A surface that mixes oily side chains, acidic groups and the backbone of a β-strand poses a problem of exchange: a binder must cover the nonpolar parts while compensating each polar group for the water it displaces. Such a site lies on a bacterial response regulatory domain-containing protein, approached here by a 112-residue nanobody. All the structures and binding effects that follow come from computation, with none measured at the bench.

The target sequence: MDKAILCVDDEKSILDSLKGQLKRNLGHDFIIEQAEDAKEAMEVLEELMLEQDIQVVVIVSDWLMPDIKGDEFLTEVHARWPGIKKILLTGHANVDAVQRLTNNDSLYAMLQKPWQEDELINTIQSGL

The starting nanobody, numbered sequentially along its chain: EVQLVESGGGLVQAGGSLRLSCVASGITIENLVTAWYRQPPGNERDWVATIVSVVTLYADSVKGRFTVSRDNAKNTLYLQMNSLEPEDTATYYCWDRANEIWGQGTLVTVSS

Predicted starting complex, target first:
């Protein structure tokens, strides 16, 4: 079964950086996919997991997105696919949002922007 | 193999202090959701504190008295417990959400 990592961020430069770092380090073992908002991310998840039989194992998602906040998105993903490891990547997450995500078991890790390439890779590999 | 090993428990008088340690091996805990829980004798495990990245969260019963922290160079989670009360008597466990593993626990007994 093929495996994928999904990156979700409304900023193209962040997605390009994430994809480059992930492909360079993990691209031999994982398909690296991206989405620019929560609606697209849900469509990508459904296409990969329900139609193509590709298992998304990790989501790296921004906190602040134009349609919904990342904590709301990750909570919905957890309700549907609790086995996906969820990482919040943000410069702005607050204590209340982190508390909500940890209270409902939606989050396994959080990274601050800007991040180091090694930091991202080590965090993802800790859950694999 | 991922392992968490707690230490630092013991007997302390009310009003005293202890610092608990949880050494992690097989994973890097710097950015992971990690937590302290406690199990009072004859009761269920209760959440105490969580640390993820730079964010710390506390149960109301320990807020202001306990401080969770992490030393990334030692890959070790700490719980500083001050102003201890007999109700804090429990086995204290560290926990890692990513792998859903617990340490073996360390017993803290607070005498009146």
């Amino acid at each position: 079964m093929d495996k994928a990592i999904l990156c979700v961020d409304d900023e193209k430069s962040i997605l390009d950086s994430l994809k480059g770092q992930l492909k360079r380090n993990l691209g031999h073992d994982f398909i690296i996919e991206q989405a620019e908002d929560a609606k697209e991310a849900m469509e990508v998840l459904e296409e990969l997991m329900l139609e193509q039989d590709i298992q998304v194992v990790v989501i790296v998602s921004d906190w602040l997105m134009p349609d919904i906040k990342g904590d709301e998105f990750l909570t919905e993903v957890h309700a549907r696919w609790p086995g996906i490891k969820k990482i919040l990547l943000t410069g702005h997450a607050n204590v209340d949002a982190v508390q909500r995500l940890t209270n409902n078991d939606s989050l396994y890790a959080m990274l601050q922007k800007p991040w180091q390439e090694d930091e991202l890779i080590n965090t993802i590999q800790s859950g694999l | 193999e991922v392992q968490l090993v707690e230490s630092g428990g013991g007997l302390v008088q009310a009003g005293g202090s202890l610092r608990l340690s949880c050494v992690a091996s097989g994973i890097t805990i710097e950015n992971l959701v990690t937590a302290w829980y406690r199990q009072p004798p004859g009761n269920e495990r209760d959440w105490v504190a969580t640390i993820v990245s730079v964010v710390t969260l506390y149960a109301d019963s320990v807020k202001g008295r306990f401080t969770v922290s992490r030393d990334n160079a030692k890959n070790t989670l700490y719980l500083q417990m001050n102003s201890l009360e007999p109700e804090d008597t429990a086995t204290y466990y560290c926990w890692d959400r990513a792998n859903e593993i617990w340490g073996q626990g360390t017993l803290v007994t607070v005498s009146s």

In the starting model, the binder's CDR1 loop pairs backbone to backbone with the target, Asn31 with target Met110 and Val33 with target Tyr108. CDR2 lies against target Ala109, Met110 and Gln112 and the helix bearing Val95, Val98 and Gln99. CDR3 reaches target Lys85, Asp105 and Tyr108. Each trial mutates the best design so far, initially this one, and is judged against it.

The first trial evaluates E30Q, R97G and A98V, which together hurt predicted binding. In the binder's CDR1, Gln30 removes a negative charge near target Glu119 but makes only glancing contact. In CDR3, Gly97 gives up the arginine's salt bridge to target Asp105 and its packing on Asp105 and Tyr108, while the new valine keeps the contacts of Ala98. Binder Ile27 also settles against target Ser126. The lost arginine is the likeliest cost, although no mutation is isolated.

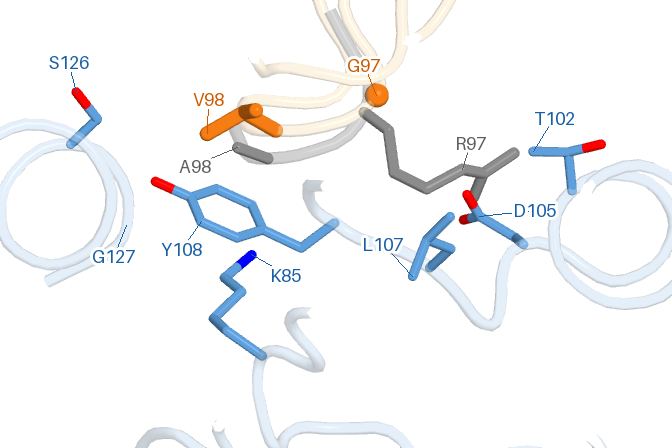
A98V and R97G near target Lys85, Asp105 and Tyr108, with old side chains gray, new ones orange and target residues blue. The close-ups each come from a single predicted structure, whose polar contacts are dashed; a bond that most other predictions lack is treated as absent in the text.

Following V52D, the predicted affinity decreases sharply. Binder Val52, in CDR2, packs against target Ala109 and Met110, and with aspartate there the model finds no convincing way to seat the nanobody. A carboxylate would probably shed its water on this nonpolar patch without gaining a partner.

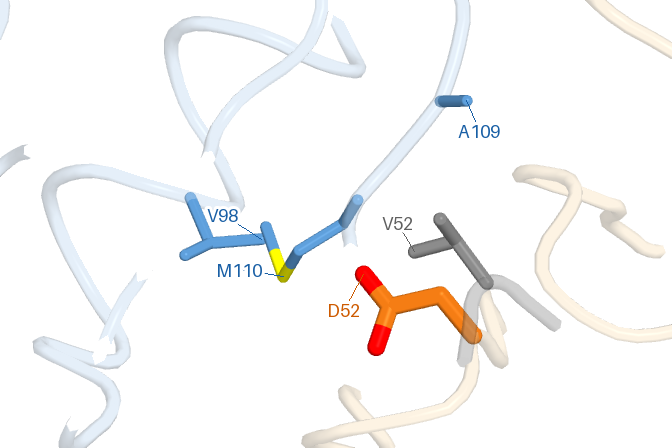
V52D beside target Val98, Ala109 and Met110.

Computationally, the binder carrying V54T binds comparably to the best design so far. Its CDR2 valine rests on target Gln112, and threonine, of nearly the same shape, forms a hydrogen bond with that residue instead. The bond may only repay the cost of taking the polar groups out of water. Valine stays.

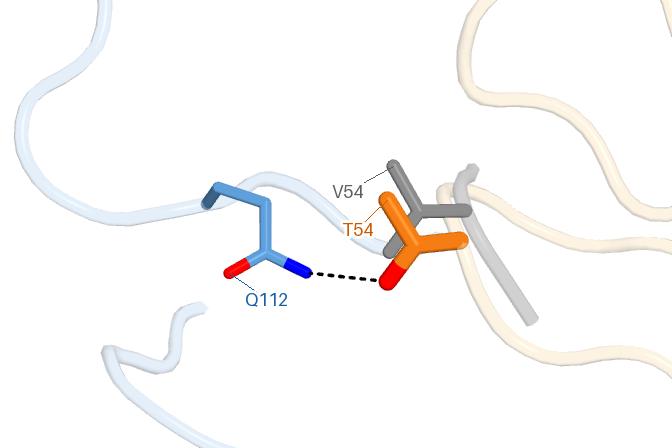
V54T beside target Gln112.

With L32A, the modelled association deteriorates greatly, and no reliable arrangement of the complex emerges. Binder Leu32 packs on target Tyr108 and Ser126, and sits between the CDR1 residues that pair with the target's backbone. A methyl group is presumably too short to supply that packing.

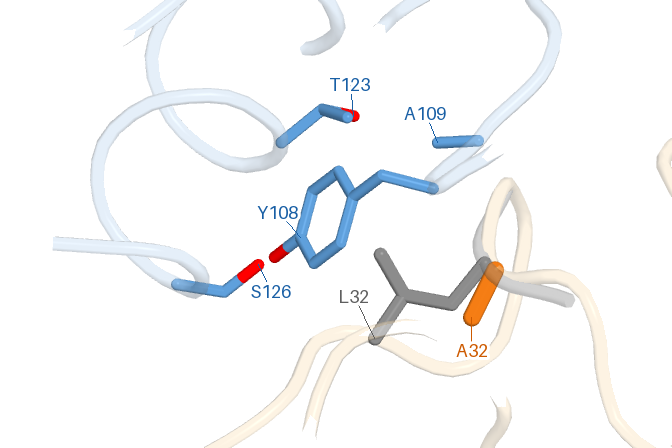
L32A with target Tyr108, Thr123 and Ser126.

For S53F, predicted affinity is compromised. Binder Ser53 touches target Met110, and the phenyl ring extends that contact to Gln112. Elsewhere, however, binder Asn31, Val33 and Val55 lose their packing on target Glu119, Thr102 and Met110, respectively. The ring seems to gain its surface by loosening the fit of both CDR1 and CDR2.

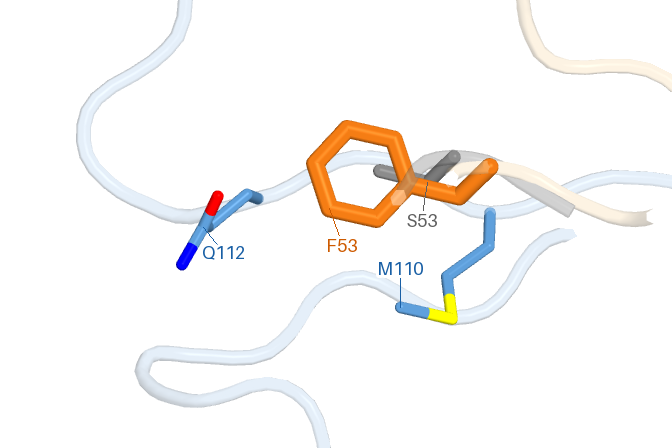
S53F against target Met110 and Gln112.

Binding after I27S and L57H is predicted to be far weaker, with no dependable placement of the binder. Its Ile27, in CDR1, only grazes target Ser126, whereas its Leu57, in CDR2, lies on Val98 and Gln99 of the target helix. A polar ring may suit that helix poorly, but serine could also unsettle CDR1, and the effects cannot be separated.

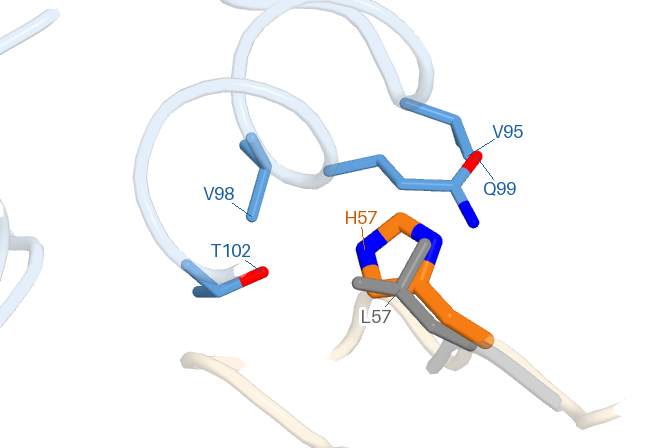
L57H, overlaid on the earlier design's pose, near target Val95, Val98, Gln99 and Thr102.

The next trial evaluates N31M, which hurts computed binding. Methionine preserves the binder's backbone bond to target Met110 and its packing on Leu111 and Glu119, but the hydrogen bonds that asparagine makes to target Glu119 and Thr123 disappear. Since the rest survives, the amide's polar contacts appear to matter in their own right.

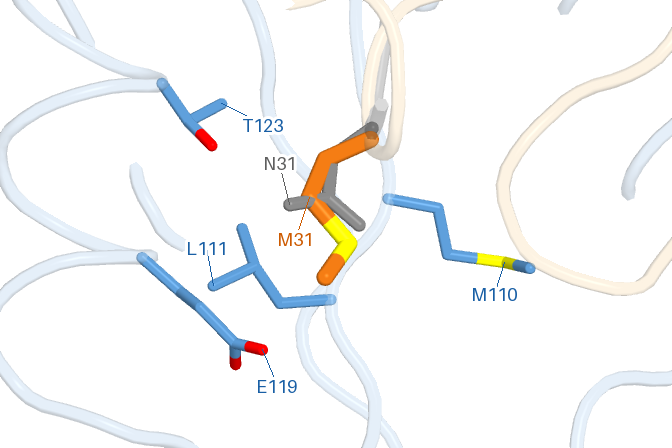
N31M among target Met110, Leu111, Glu119 and Thr123.

Following N31S and S53R, the expected affinity decreases steeply, and the model cannot settle on a complex. Serine at binder position 31 is polar but may be too short to reach target Glu119 and Thr123. Arginine at binder position 53 brings bulk and charge beside target Met110. Either could be responsible.

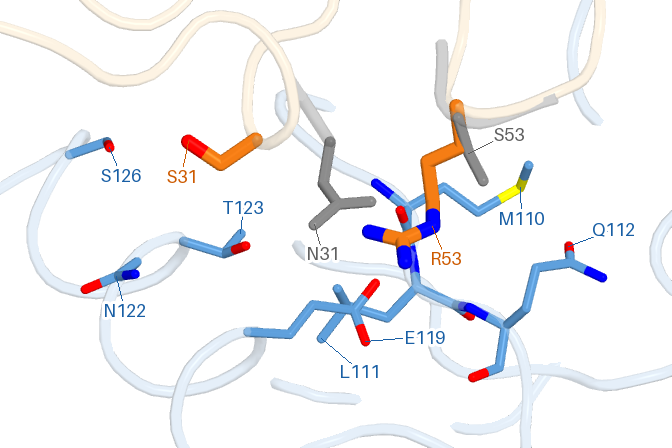
N31S and S53R, overlaid on the earlier design's pose, near target Met110, Gln112, Glu119 and Thr123.

Computationally, the binder carrying I27H, N31I and V33I binds very unfavorably compared with the best design so far, and its position becomes uncertain. All of these mutations fall in CDR1. Histidine alters a marginal contact with target Ser126, Ile31 removes the hydrogen-bonding amide, and Ile33 enlarges a side chain already fitted against target Thr102, Leu107 and Tyr108. The missing amide is a plausible contributor, given the methionine result.

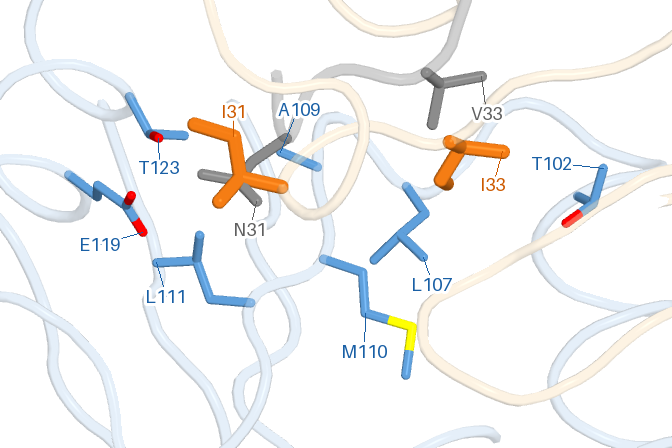
N31I and V33I with target Thr102, Leu107, Met110, Glu119 and Thr123.

With N31G, L32N and S53D, the predicted association deteriorates severely, leaving no credible binding geometry. The binder loses its side chain facing target Glu119 and Thr123, trades the leucine on target Tyr108 for a polar amide, and brings a carboxylate toward target Met110. Each change is a plausible liability, so the outcome says little about any one of them.

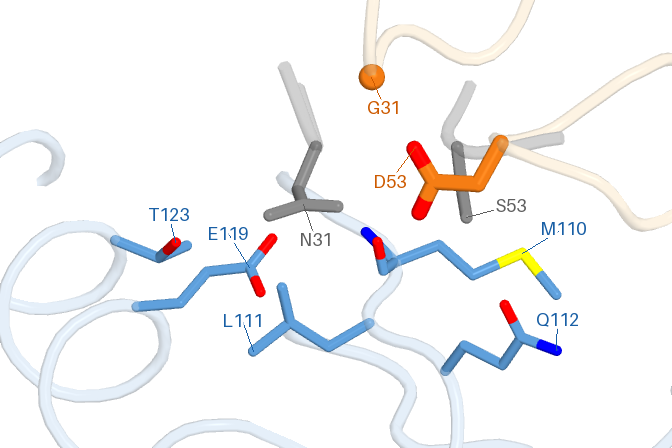
N31G and S53D near target Met110, Gln112, Glu119 and Thr123.

For L32W, V33R and V55Y, computed affinity is badly compromised, and no trustworthy complex forms in the model. The original binder residues are compact and aliphatic: Leu32 and Val33 flank target Tyr108, and Val55 in CDR2 fits against target Val95, Val98 and Met110. Every replacement is much larger, which suggests crowding, though it does not show where.

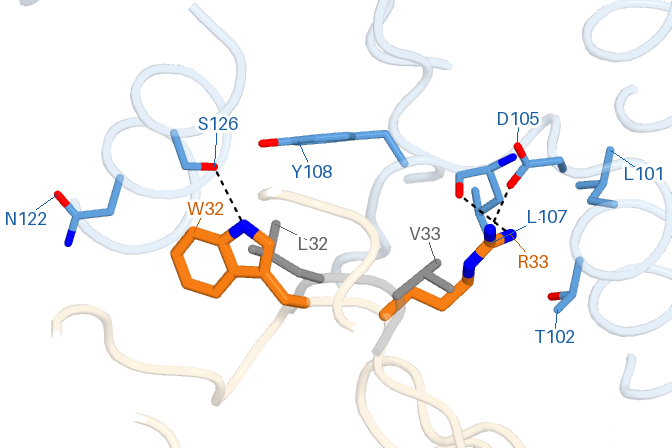
V33R and L32W near target Thr102, Asp105, Leu107, Tyr108 and Ser126.

Binding after L32I and R97K is predicted to be stronger. Binder Ile32 keeps the contact with target Tyr108 and packs on Thr123 in place of Ser126, which binder Ile27 now meets. Binder Lys97 retains the salt bridge to target Asp105 and the packing on Tyr108, though it no longer packs against the aspartate. Both mutations preserve chemistry while adjusting shape, and either may supply the gain. The pair is carried forward in the new best design so far.

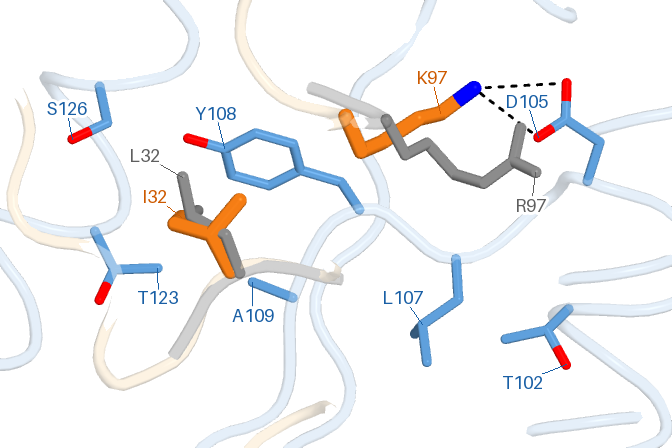
R97K and L32I with target Asp105, Tyr108, Thr123 and Ser126.

The following trial evaluates S53Y and L57M, which together greatly hurt predicted binding. Binder Tyr53 packs on target Met110 and Gln112 and hydrogen-bonds to the latter, while binder Val54 loses its own contact with Gln112. Binder Met57 covers target Val98, Gln99 and Thr102, as leucine now does. Binder Asn31 even gains a hydrogen bond to the backbone of target Met110, and Lys97 gains packing on target Asp105. These contacts do not explain so large a loss, although a ring at position 53 again falls under suspicion.

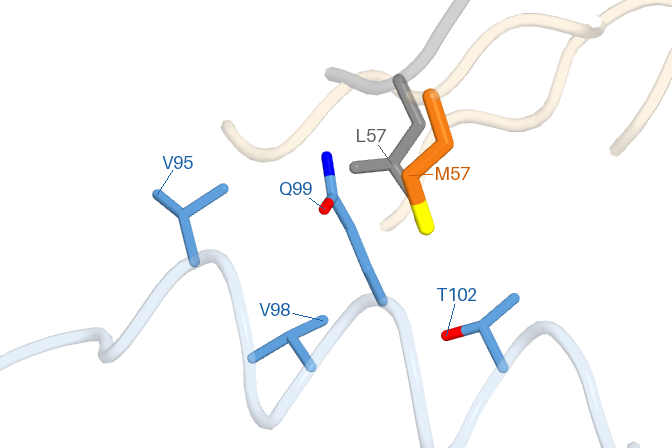
L57M against target Val95, Val98, Gln99 and Thr102.

Following A98R, the modelled affinity decreases markedly. Binder Ala98 fits against target Tyr108 and Ser126, but with arginine the nanobody shifts. The new side chain forms a salt bridge with target Glu43 and packs against the similarly charged Lys39, while binder Ile27 leaves target Ser126 and binder Val55 leaves target Val95. Arginine probably cannot fit where alanine sits, and the ion pair does not make up for the displacement.

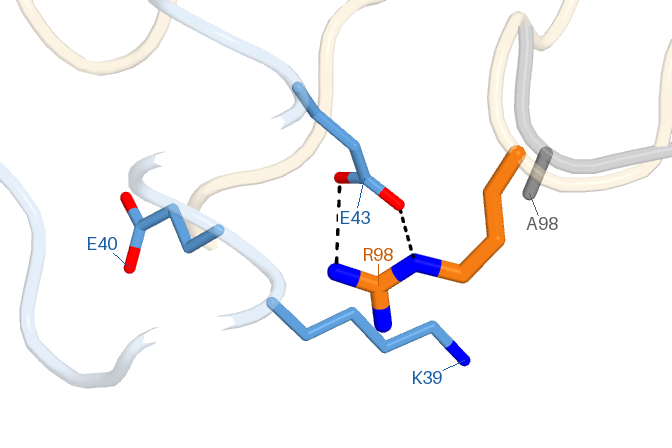
A98R near target Lys39, Glu40 and Glu43, with the earlier binder overlaid on the variant's pose.

Computationally, the binder carrying I27L, T28V and E30Q binds favorably compared with the best design so far. In CDR1, Gln30 replaces a repulsion from target Glu119 with a hydrogen bond to it. Binder Val28 picks up packing on target Asn122, while Leu27 only brushes target Ser126 and Leu57 loses contact with target Val98. Relief of the repulsion is an attractive explanation but is never tested alone. E30Q also appears in the first trial, where it forms no such bond and accompanies the loss of a salt bridge. All three mutations are kept.

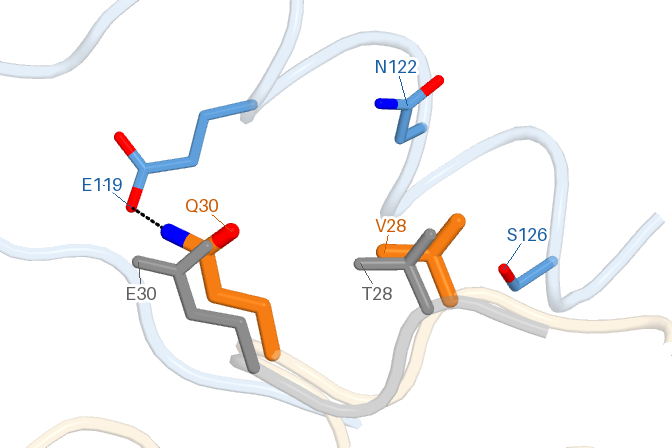
T28V and E30Q with target Glu119, Asn122 and Ser126.

With N31Q and S53T, the predicted association deteriorates drastically, and the binder has no well-defined placement. Each mutation adds just one carbon. Glutamine may carry the amide past its partners, target Glu119 and Thr123, and threonine may crowd target Met110. At least one of these binder positions seems sensitive to small changes in shape.

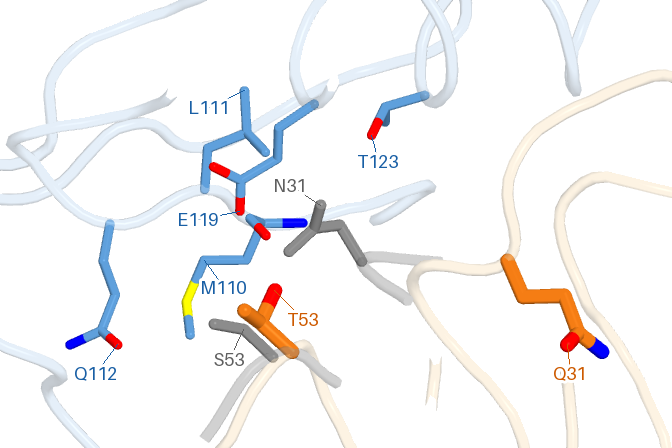
N31Q and S53T, overlaid on the earlier design's pose, near target Met110, Gln112, Glu119 and Thr123.

For N31I alone, expected affinity is severely compromised, and the model yields no convincing complex. Like methionine, isoleucine at this binder position cannot hydrogen-bond through its side chain to target Glu119 or Thr123. Its branch next to the backbone may also disturb the pairing with target Met110, which the more flexible methionine preserves, although the two are tested in different backgrounds.

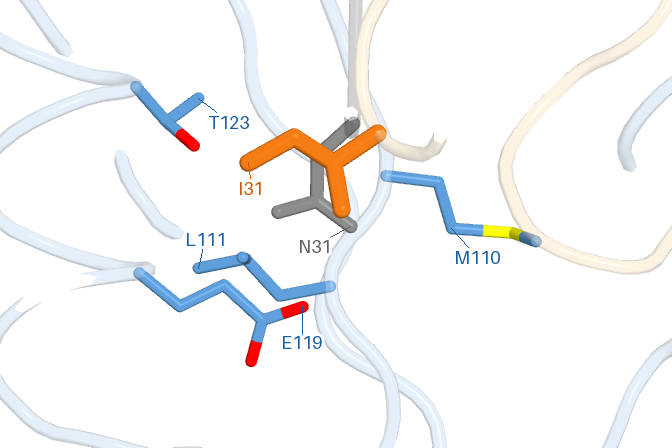
N31I among target Met110, Leu111, Glu119 and Thr123.

Binding after N99S is predicted to be stronger, and the mutation is kept. Neither asparagine nor serine at this position in the binder's CDR3 makes lasting contact with the target. Elsewhere, binder Leu57 regains target Val98, binder Ala98 packs on target Ser126, and binder Glu100 no longer lies near the like charge of target Asp105. Binder Val28 loses its packing on target Asn122, and Ala98 its backbone bond to target Lys85. The effect is probably indirect, perhaps through loop conformation, and the contacts do not settle its cause.

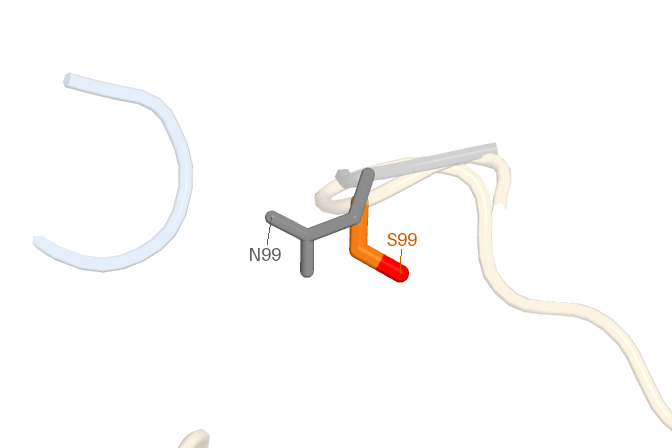
N99S, with no target residue close enough to be drawn.

The best design overall carries I27L, T28V, E30Q, L32I, R97K and N99S. It is predicted to bind far better than the starting nanobody, and its interface is modelled with confidence.

Its sequence: EVQLVESGGGLVQAGGSLRLSCVASGLVIQNIVTAWYRQPPGNERDWVATIVSVVTLYADSVKGRFTVSRDNAKNTLYLQMNSLEPEDTATYYCWDKASEIWGQGTLVTVSS

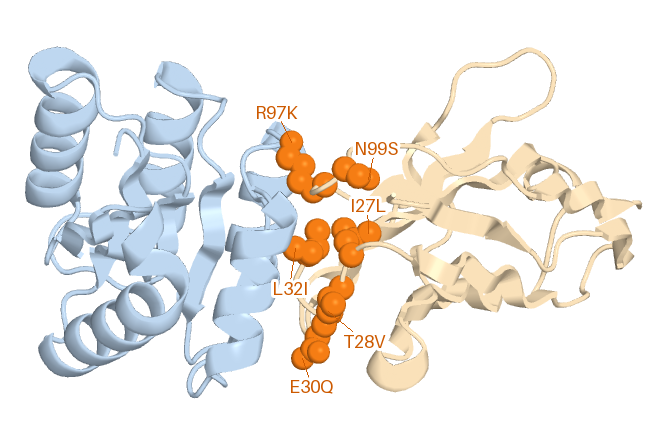
The final complex, with the target pale blue, the binder pale orange and side chains that differ from the start as orange spheres.

For this target, the predictions favor a CDR1 whose positions 31 and 33 pair with the backbone of target Met110 and Tyr108. The clearest side-chain preference is asparagine at binder position 31, which in the final model packs on target Leu111 and hydrogen-bonds to Thr123; every design that replaces it fares worse. Binder position 32 suits a medium aliphatic residue, isoleucine or leucine, against target Tyr108, with valine beside it at 33. The target's acidic groups appear best met by a neutral amide at binder position 30, facing Glu119, and a cation at 97, facing Asp105, though both inferences rest on combined mutations.

In the binder's CDR2, the favored design keeps Val52, Val55 and Leu57 over target Ala109, Met110 and the neighboring helix, with a small serine at 53 and room for either valine or threonine at 54. In CDR3, it has alanine at 98 and serine at 99. The predictions argue against a carboxylate at binder position 52, truncation at 32, nonpolar replacements at 31, an aromatic ring at 53 and arginine at 98. A new contact offers little here when it disturbs the fit of those already made.